# Side-chain replacements in a minibinder against Q9YDZ1

The target is the protein with UniProt accession Q9YDZ1.

Target sequence: MVQGLPGEFEDYLYRVIASLYRYAERLVVVDYPSSPTRRSIDLIVSLPGSRVVLIKAIYDASLISKKEVEELSAVANSLGVSAVIIAERMGREDLLTGVVYDRYGVNMVNLETFENFVSGREEVYVTRYKDIYTVSISSEKLREKRLEKGLSLGHLAYMLKTSRKSIYEYERGVMSPSVEKAEKLVDILGEEILEPIDILTSPRKPVSKRDFDKPEEALVGEKLLELGFKVSHAKRTVVDLVAGRSGEEGVGSRIMIVVKRSREGRERMMSRIMKGVKMGSILSSSLYAVVNREEKSLIKDIDYTKTIVKDVREFINDVSRGRVEENEE

Starting binder sequence: SPEELEEAIERIYEAIRIVIQAFEREEQGRLEEAMEKYREAVRILEEVLKELEKVLPRIDSEEEREYVERVIEWLREAIEIYLEKVEELEKQRGE

Here is the predicted structure of the unmutated complex.
Amino acid sequence: MVQGLPGEFEDYLYRVIASLYRYAERLVVVDYPSSPTRRSIDLIVSLPGSRVVLIKAIYDASLISKKEVEELSAVANSLGVSAVIIAERMGREDLLTGVVYDRYGVNMVNLETFENFVSGREEVYVTRYKDIYTVSISSEKLREKRLEKGLSLGHLAYMLKTSRKSIYEYERGVMSPSVEKAEKLVDILGEEILEPIDILTSPRKPVSKRDFDKPEEALVGEKLLELGFKVSHAKRTVVDLVAGRSGEEGVGSRIMIVVKRSREGRERMMSRIMKGVKMGSILSSSLYAVVNREEKSLIKDIDYTKTIVKDVREFINDVSRGRVEENEE
Amino acid sequence: SPEELEEAIERIYEAIRIVIQAFEREEQGRLEEAMEKYREAVRILEEVLKELEKVLPRIDSEEEREYVERVIEWLREAIEIYLEKVEELEKQRGE
């Protein structure tokens, strides 16, 4: 039983999991930290086409802090994967099916919208931007169809009861029309101007940032940055650092790191390692456990085929030689 | 101020890069060079620690104050670790 939380929180997460089992090739539940309101990531799913998505699932998105979403966004960006928030409500406002919302730069949709999208049942065209709903259009198709009809920017603006500048901005892709304007555009130019939204794109505010809690984390993170990785510190999930580096036709490599804390007991450390292995499995990522040399005995009963155990110096030397992805025993 | 904190963070990362160099020298058996690098990193970290201790009382935001307090604690731990490392290397050199 979750104390001090809305009664619908645990029920909603289970609803999302049950729904996504029908569409995901793999699904991993991230249940660390144990408090649902302090986690940045609740689920990781692998969808057909090798699309991996980090999911925050919460009934009322007003309960998510900016820090949780920024961590979700940073981790997704560093690993070269997508992030999405699945929610039914934002404060007093219900989320509409078929609409993409924004929460601190991460796409947010209700569960029905997500199901319709991943199943291929429905495309998504509508975004809530500030206080208005806008429709995604192809700038190229808009201009093409306008010219085919022999319409000037001014004539089309007159027909829509808007400015010439607005039409120009639609055609440059810097502005999207309201639903009302988009309906008129479709009536005039045809449905070909509509452009589906891919709700699984990268977060809009991707950040590789230096962050640190402990000297060990900072050293590991800085070295990985020197080697060209995007690196993010994570405080609200299983691992302490994530790193990714792009390859020519995809993600080149992914690394997840659990750093042993000075006063962390064996039980907590082992729990994080075991959960990190599950995350790494679905992300096709190596899991490293960075511990002091004298503390390696605390974790000797782990599966070394799935976890690489190093002290900080060993880690730094191995990544300098390009050995981050191999077990060397 | 935000600029002062940002500058302090950049100096911390400079010290971290020096520590990485120290690790590399140590791995090569170049103990005197490693010790020099550790000492230089500690000097930088101590300077930053003093600067942040001066800034802390002037921070209005509780969230930012808590962050700076964590950075200060990190600095104290790092300084201790690297000074212990210098002592360890001094013993190895004497062998």
């Amino acid at each position: 039983m979750v104390q001090g939380l809305p009664g619908e929180f645990e029920d909603y997460l289970y609803r999302v999991i049950a729904s996504l089992y029908r569409y995901a090739e793999r699904l991993v539940v991230v249940d660390y930290p144990s408090s649902p309101t302090r986690r940045s990531i609740d689920l990781i799913v692998s969808l057909p086409g090798s699309r991996v998505v980090l999911i925050k699932a919460i009934y009322d998105a007003s309960l998510i802090s900016k820090k949780e979403v920024e961590e979700l966004s940073a981790v997704a960006n560093s690993l070269g994967v997508s992030a999405v928030i699945i929610a039914e409500r934002m404060g007093r406002e219900d989320l509409l099916t078929g609409v993409v919302y924004d929460r601190y730069g991460v796409n947010m949709v209700n569960l029905e919208t997500f199901e319709n999208f991943v199943s291929g049942r429905e495309e998504v065209y509508v975004t809530r931007y500030k206080d208005i709903y806008t429709v995604s259009i192809s700038s190229e198709k808009l201009r093409e169809k306008r010219l085919e009809k022999g319409l000037s920017l001014g004539h089309l603006a007159y027909m829509l009861k808007t400015s010439r500048k607005s039409i120009y901005e639609y055609e440059r892709g810097v502005m999207s029309p309201s639903v009302e304007k988009a309906e008129k555009l479709v009536d005039i130019l045809g449905e070909e101007i509509l452009e589906p939204i891919d709700i699984l794109t990268s977060p809009r505010k991707p950040v590789s940032k230096r962050d640190f809690d402990k000297p060990e984390e900072a050293l590991v993170g800085e070295k990985l940055l020197e080697l060209g990785f995007k690196v993010s510190h994570a405080k609200r999930t299983v691992v302490d650092l994530v790193a990714g580096r792009s390859g020519e036709e995809g993600v080149g490599s992914r690394i997840m790191i659990v750093v042993k804390r000075s006063r962390e007991g064996r039980e907590r450390m082992m729990s994080r390692i075991m959960k990190g292995v599950k995350m790494g499995s679905i992300l096709s990522s190596s899991l490293y456990a960075v511990v002091n040399r004298e503390e390696k005995s605390l974790i000797k009963d782990i599966d070394y085929t799935k976890t690489i155990v190093k002290d900080v110096r060993e880690f730094i030397n191995d990544v300098s030689r390009g050995r981050v992805e191999e077990n060397e025993e | 101020s935000p600029e002062e904190l940002e500058e302090a963070i950049e100096r911390i990362y400079e010290a971290i890069r020096i520590v990485i160099q120290a690790f590399e020298r140590e791995e090569q058996g170049r103990l005197e060079e490693a010790m020099e690098k550790y000492r230089e990193a500690v000097r930088i970290l101590e300077e930053v620690l003093k600067e942040l201790e001066k800034v802390l009382p002037r921070i209005d935001s509780e969230e930012e104050r808590e962050y700076v307090e964590r950075v200060i604690e990190w600095l104290r731990e790092a300084i201790e670790i690297y000074l212990e490392k210098v002592e360890e290397l001094e013993k190895q050199r004497g062998e």

Every structure and outcome here is a prediction, and none rests on a binding measurement.

## Binder helices 1 and 3

Problem: How does the starting design respond to E27L in helix 1 together with W74M in helix 3?

Solution: The pair ranks lower, so the start remains the baseline. An acid becomes hydrophobic and a large ring becomes a flexible chain, but neither design is placed reliably on the target, so contacts cannot explain the result.

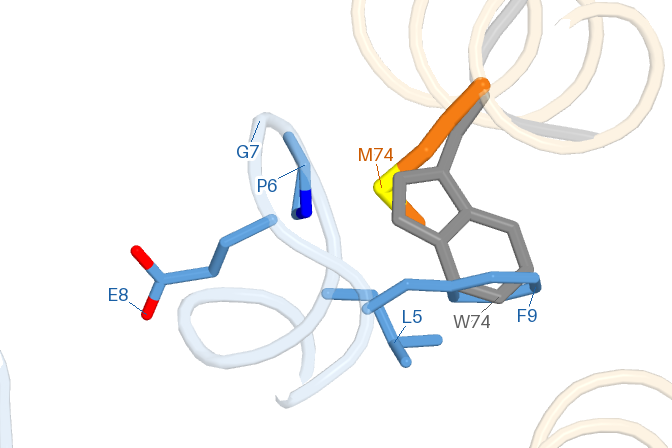
W74M with the old binder laid onto the new pose, showing the old side chain in gray, the new in orange, and target L5, P6, G7, E8 and F9 in blue. Dashes in these pictures mark polar contacts in a single prediction; some don't hold up in repeat predictions, and the text doesn't count them.

Problem: What about F23E in helix 1 combined with W74Y?

Solution: This is computed to be unfavorable, and neither replacement is kept. Position 23 trades a ring for a charge, while 74 takes a smaller ring bearing a hydroxyl. The pose is still uncertain, leaving the cause open.

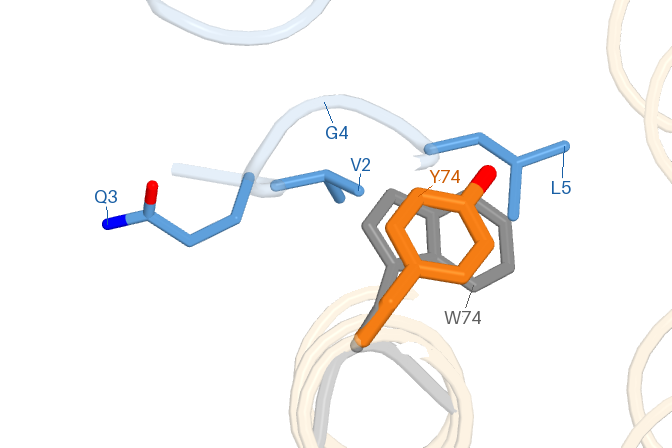
W74Y beside target V2, Q3, G4 and L5, with the old binder overlaid on the new pose.

Problem: Does enlarging an aromatic side chain in helix 1, with Y13W, make a difference?

Solution: The ranking is essentially unchanged, and Y13 stays. With either ring, the binder lacks a dependable position on the target.

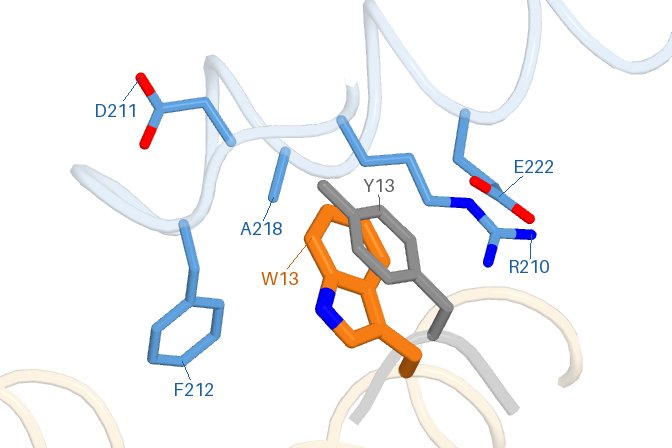
Y13W with target R210, D211, F212, A218 and E222.

Problem: What follows from I20L in helix 1 together with W74F?

Solution: The result is a large predicted gain, and this design becomes the baseline. The binder now has a well-defined pose. Its L20 rests against target L219, E222, K223 and I316, while its F74 lies against target F212, K214, P215 and A218.

Leucine branches farther from the backbone than isoleucine and may fit better between the target's helices. Phenylalanine, smaller than tryptophan and without a polar group, may suit the patch around target P215. Because the replacements come together, neither can take the credit alone.

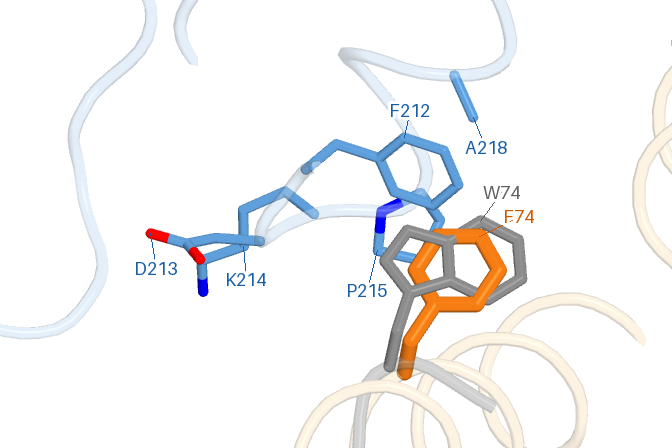
W74F with target F212, D213, K214, P215 and A218.

## Along binder helix 1

Problem: What happens when E26Q exchanges an acid for a similarly shaped amide?

Solution: The design ranks far lower and is set aside. In the baseline, binder E26 leans on target R313 and forms a salt bridge with it. Neutral glutamine cannot supply that charge pair, but the whole pose becomes uncertain, and the contacts do not establish why the effect is so large.

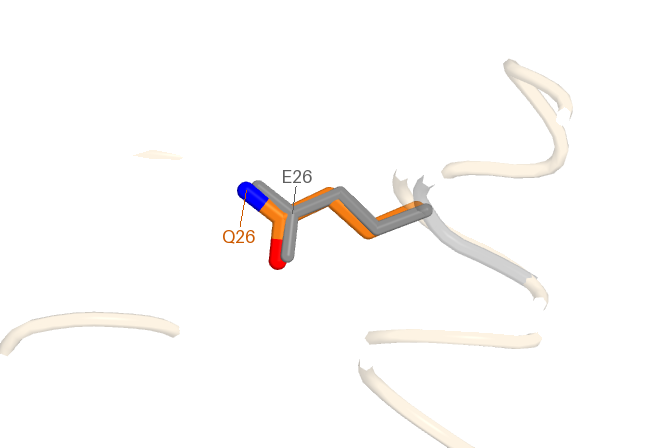
E26Q with the old binder laid onto the new pose and no target residue near enough to draw.

Problem: How does the binder fare with I16K?

Solution: It suffers a large predicted loss, so I16 is retained. That isoleucine nestles against target A218, L219 and E222, whereas the lysine design has no reliable pose. Although target E222 offers an opposite charge, the likely difficulty is burying a charged group beside alanine and leucine.

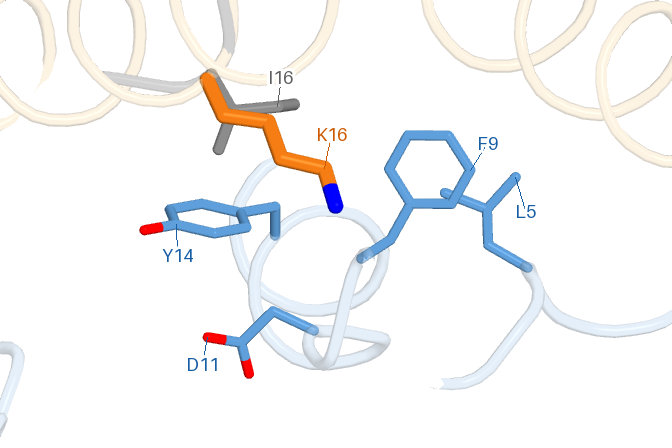
I16K near target L5, F9, D11 and Y14, with the old binder superimposed on the new pose.

Problem: What does Y13R do to the ranking?

Solution: It stays about level, and the baseline stands. Like tyrosine, binder R13 touches target R210, F212 and E222. It adds a salt bridge to target E222 but brings positive charge near target R210, and these effects may offset each other.

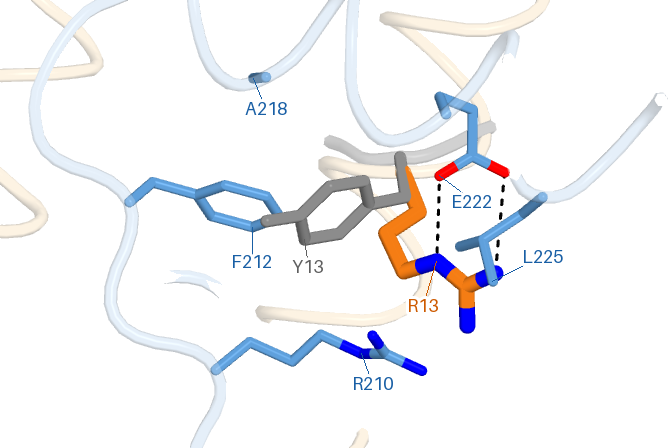
Y13R among target R210, F212, A218, E222 and L225.

## Around the target's charged residues

Problem: How does K85F, in helix 3, compare with the baseline?

Solution: It is computed to be favorable and is carried forward. Binder K85 holds a positive charge close to target R313, whereas F85 packs against that arginine. Binder E88 also gains a salt bridge to target R313, and binder Y82 reaches target P215. The benefit plausibly comes from removing repulsion while giving the arginine a flat surface to rest on.

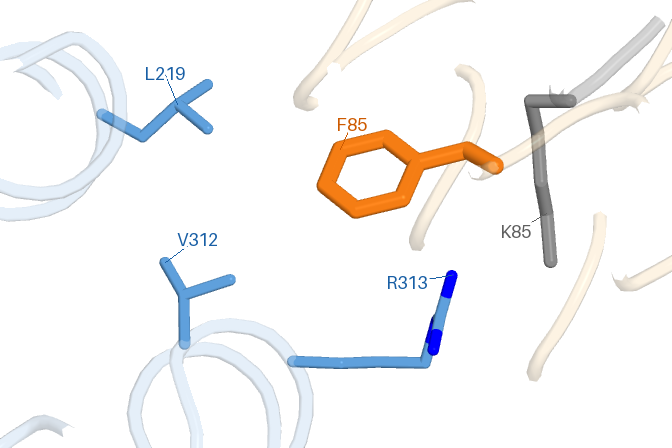
K85F with target L219, V312 and R313.

Problem: What comes of adding acids to helix 1 through Y13E and Q21E?

Solution: No clear change is predicted, and the pair is not adopted. Binder Y13's packing against target R210 and F212 gives way to a salt bridge with R210. Position 21 has no consistent partner as either glutamine or glutamate, and binder E24 loses its salt bridge to target K223. New packing elsewhere, including binder I16 on target F212, may compensate.

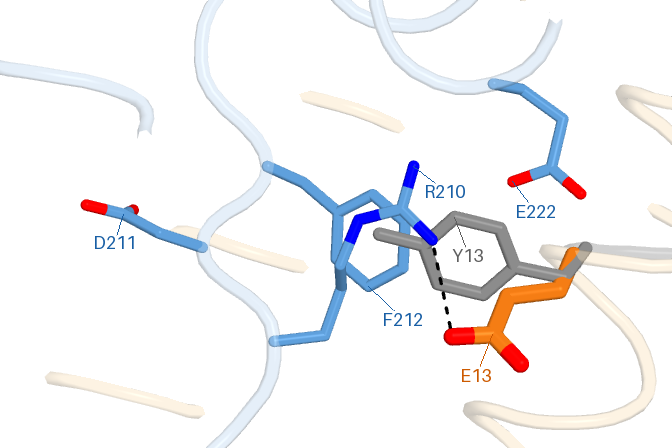
Y13E with target R210, D211, F212 and E222.

Problem: What if E26V and E27N remove neighboring acids from helix 1?

Solution: The design ranks alongside the baseline, which is kept. Binder V26 only grazes target R313, without glutamate's salt bridge. At binder position 27, asparagine gives up a salt bridge to target R321, preserves a hydrogen bond to target N317 and adds one to R313.

A charge at 26 is therefore dispensable in this setting. Binder N27 or F85 may help by engaging target R313, though the contrast with E26Q remains unresolved.

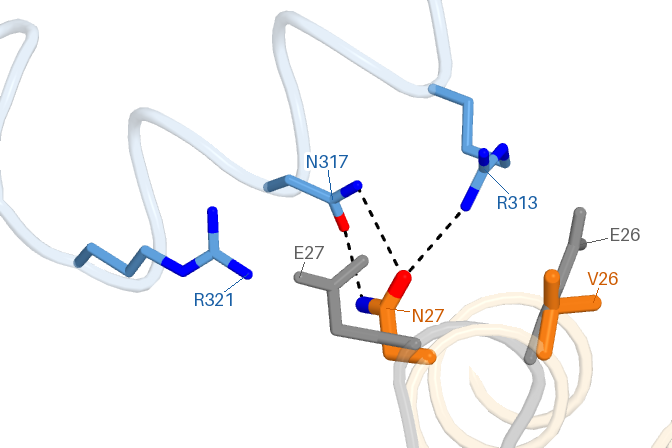
E26V and E27N with target R313, N317 and R321.

Problem: Where does a design with Q21R in helix 1 and I81L in helix 3 rank?

Solution: It ranks higher, and both replacements enter the baseline. Binder Q21 has no stable contact, but R21 forms a salt bridge with target E226, despite the like charge of target K223 nearby. Binder L81 keeps isoleucine's contact with target P215 and extends to E216. The new charge pair, the broader packing or both could be responsible.

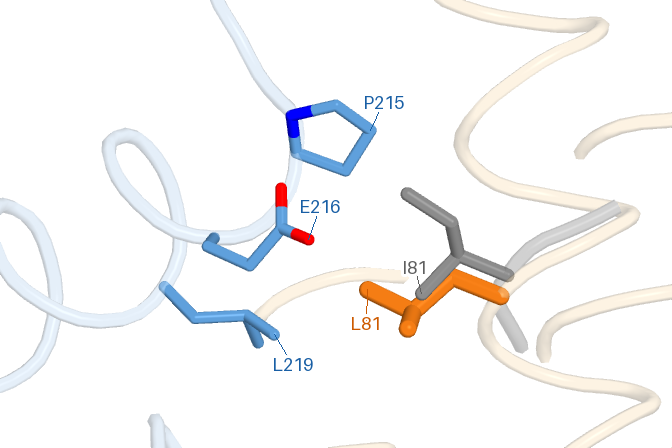
I81L with target P215, E216 and L219.

## The target's R210 loop and R313 helix

Problem: What is the effect of Y67I in helix 3?

Solution: It is computed to be roughly neutral, and Y67 stays. The tyrosine lies against target K209 and hydrogen-bonds to the backbone of target R210, while isoleucine makes no lasting contact. Binder Y13 gains a hydrogen bond to the backbone of target D211, which may make up the difference.

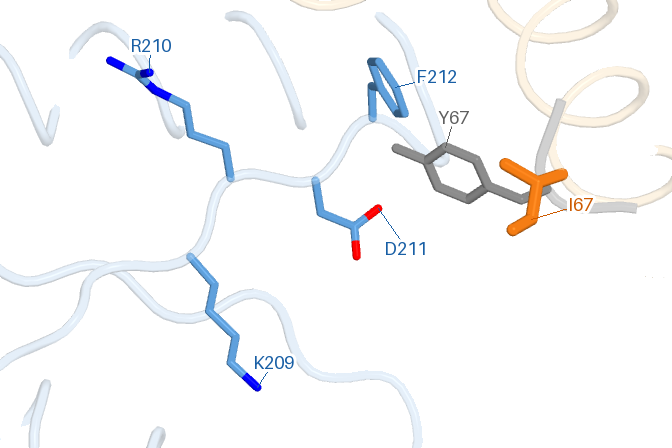
Y67I with target K209, R210, D211 and F212.

Problem: How does adding a hydroxyl in helix 1, through F23Y, affect the design?

Solution: A predicted loss follows, so the baseline keeps F23. Phenylalanine contacts target L219, R313 and I316, while tyrosine exchanges L219 for target V312. Binder L20 also loses its packing with target I316, as does binder E26 with target R313. This suggests that accommodating the hydroxyl shifts the ring and loosens its neighbors.

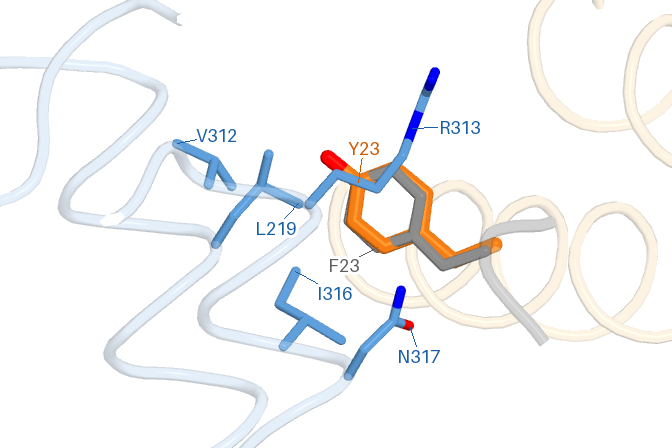
F23Y with target L219, V312, R313, I316 and N317.

Problem: What does an acid in helix 3, introduced by Y67E, change?

Solution: The ranking hardly moves, and the baseline is retained. Binder E67 forms a salt bridge with target R210 in place of tyrosine's packing and backbone hydrogen bond. Meanwhile, binder I9 and I12 lose touch with target F212, and binder F23 reaches target V312. Taken with Y67I, this suggests a tolerant position.

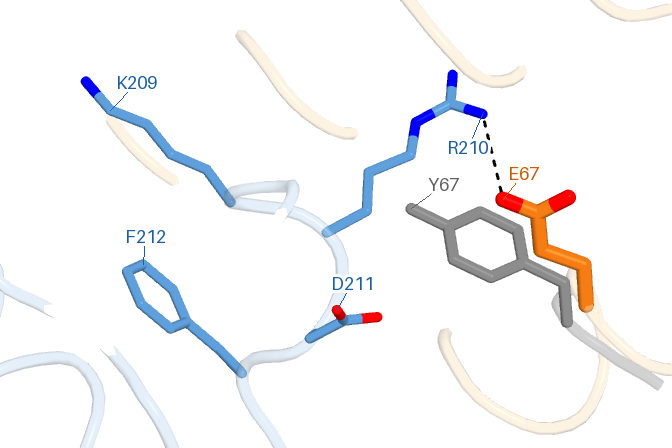
Y67E with target K209, R210, D211 and F212.

## The whole interface

The best design overall carries I20L, Q21R, W74F, I81L and K85F. It ranks far higher than the start, and its interface is predicted with confidence.

Final binder sequence: SPEELEEAIERIYEAIRIVLRAFEREEQGRLEEAMEKYREAVRILEEVLKELEKVLPRIDSEEEREYVERVIEFLREAIELYLEFVEELEKQRGE

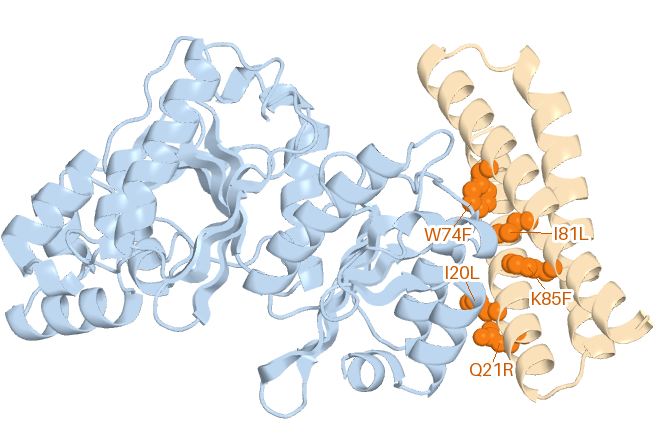
The final complex, with the target in pale blue, the binder in pale orange and side chains that differ from the start as orange spheres.

The predictions favor a nonpolar center. On binder helix 1, I16, V19, L20 and F23 gather around target L219. On helix 3, F74 and L81 meet the region around target P215, and a phenylalanine at 85 suits target R313 better than lysine. Support for binder L20, F74, L81 and R21 comes only from paired replacements.

Around this center, the favored design matches charges: binder R17 and R21 meet target E222 and E226, while binder E24, E26, E27 and E88 face the target's K223, R313, R321 and R293. Binder positions 13 and 67 accept varied chemistry with little predicted effect.

The predictions disfavor lysine at binder position 16, tyrosine at 23 and, at least alongside K85, glutamine at 26.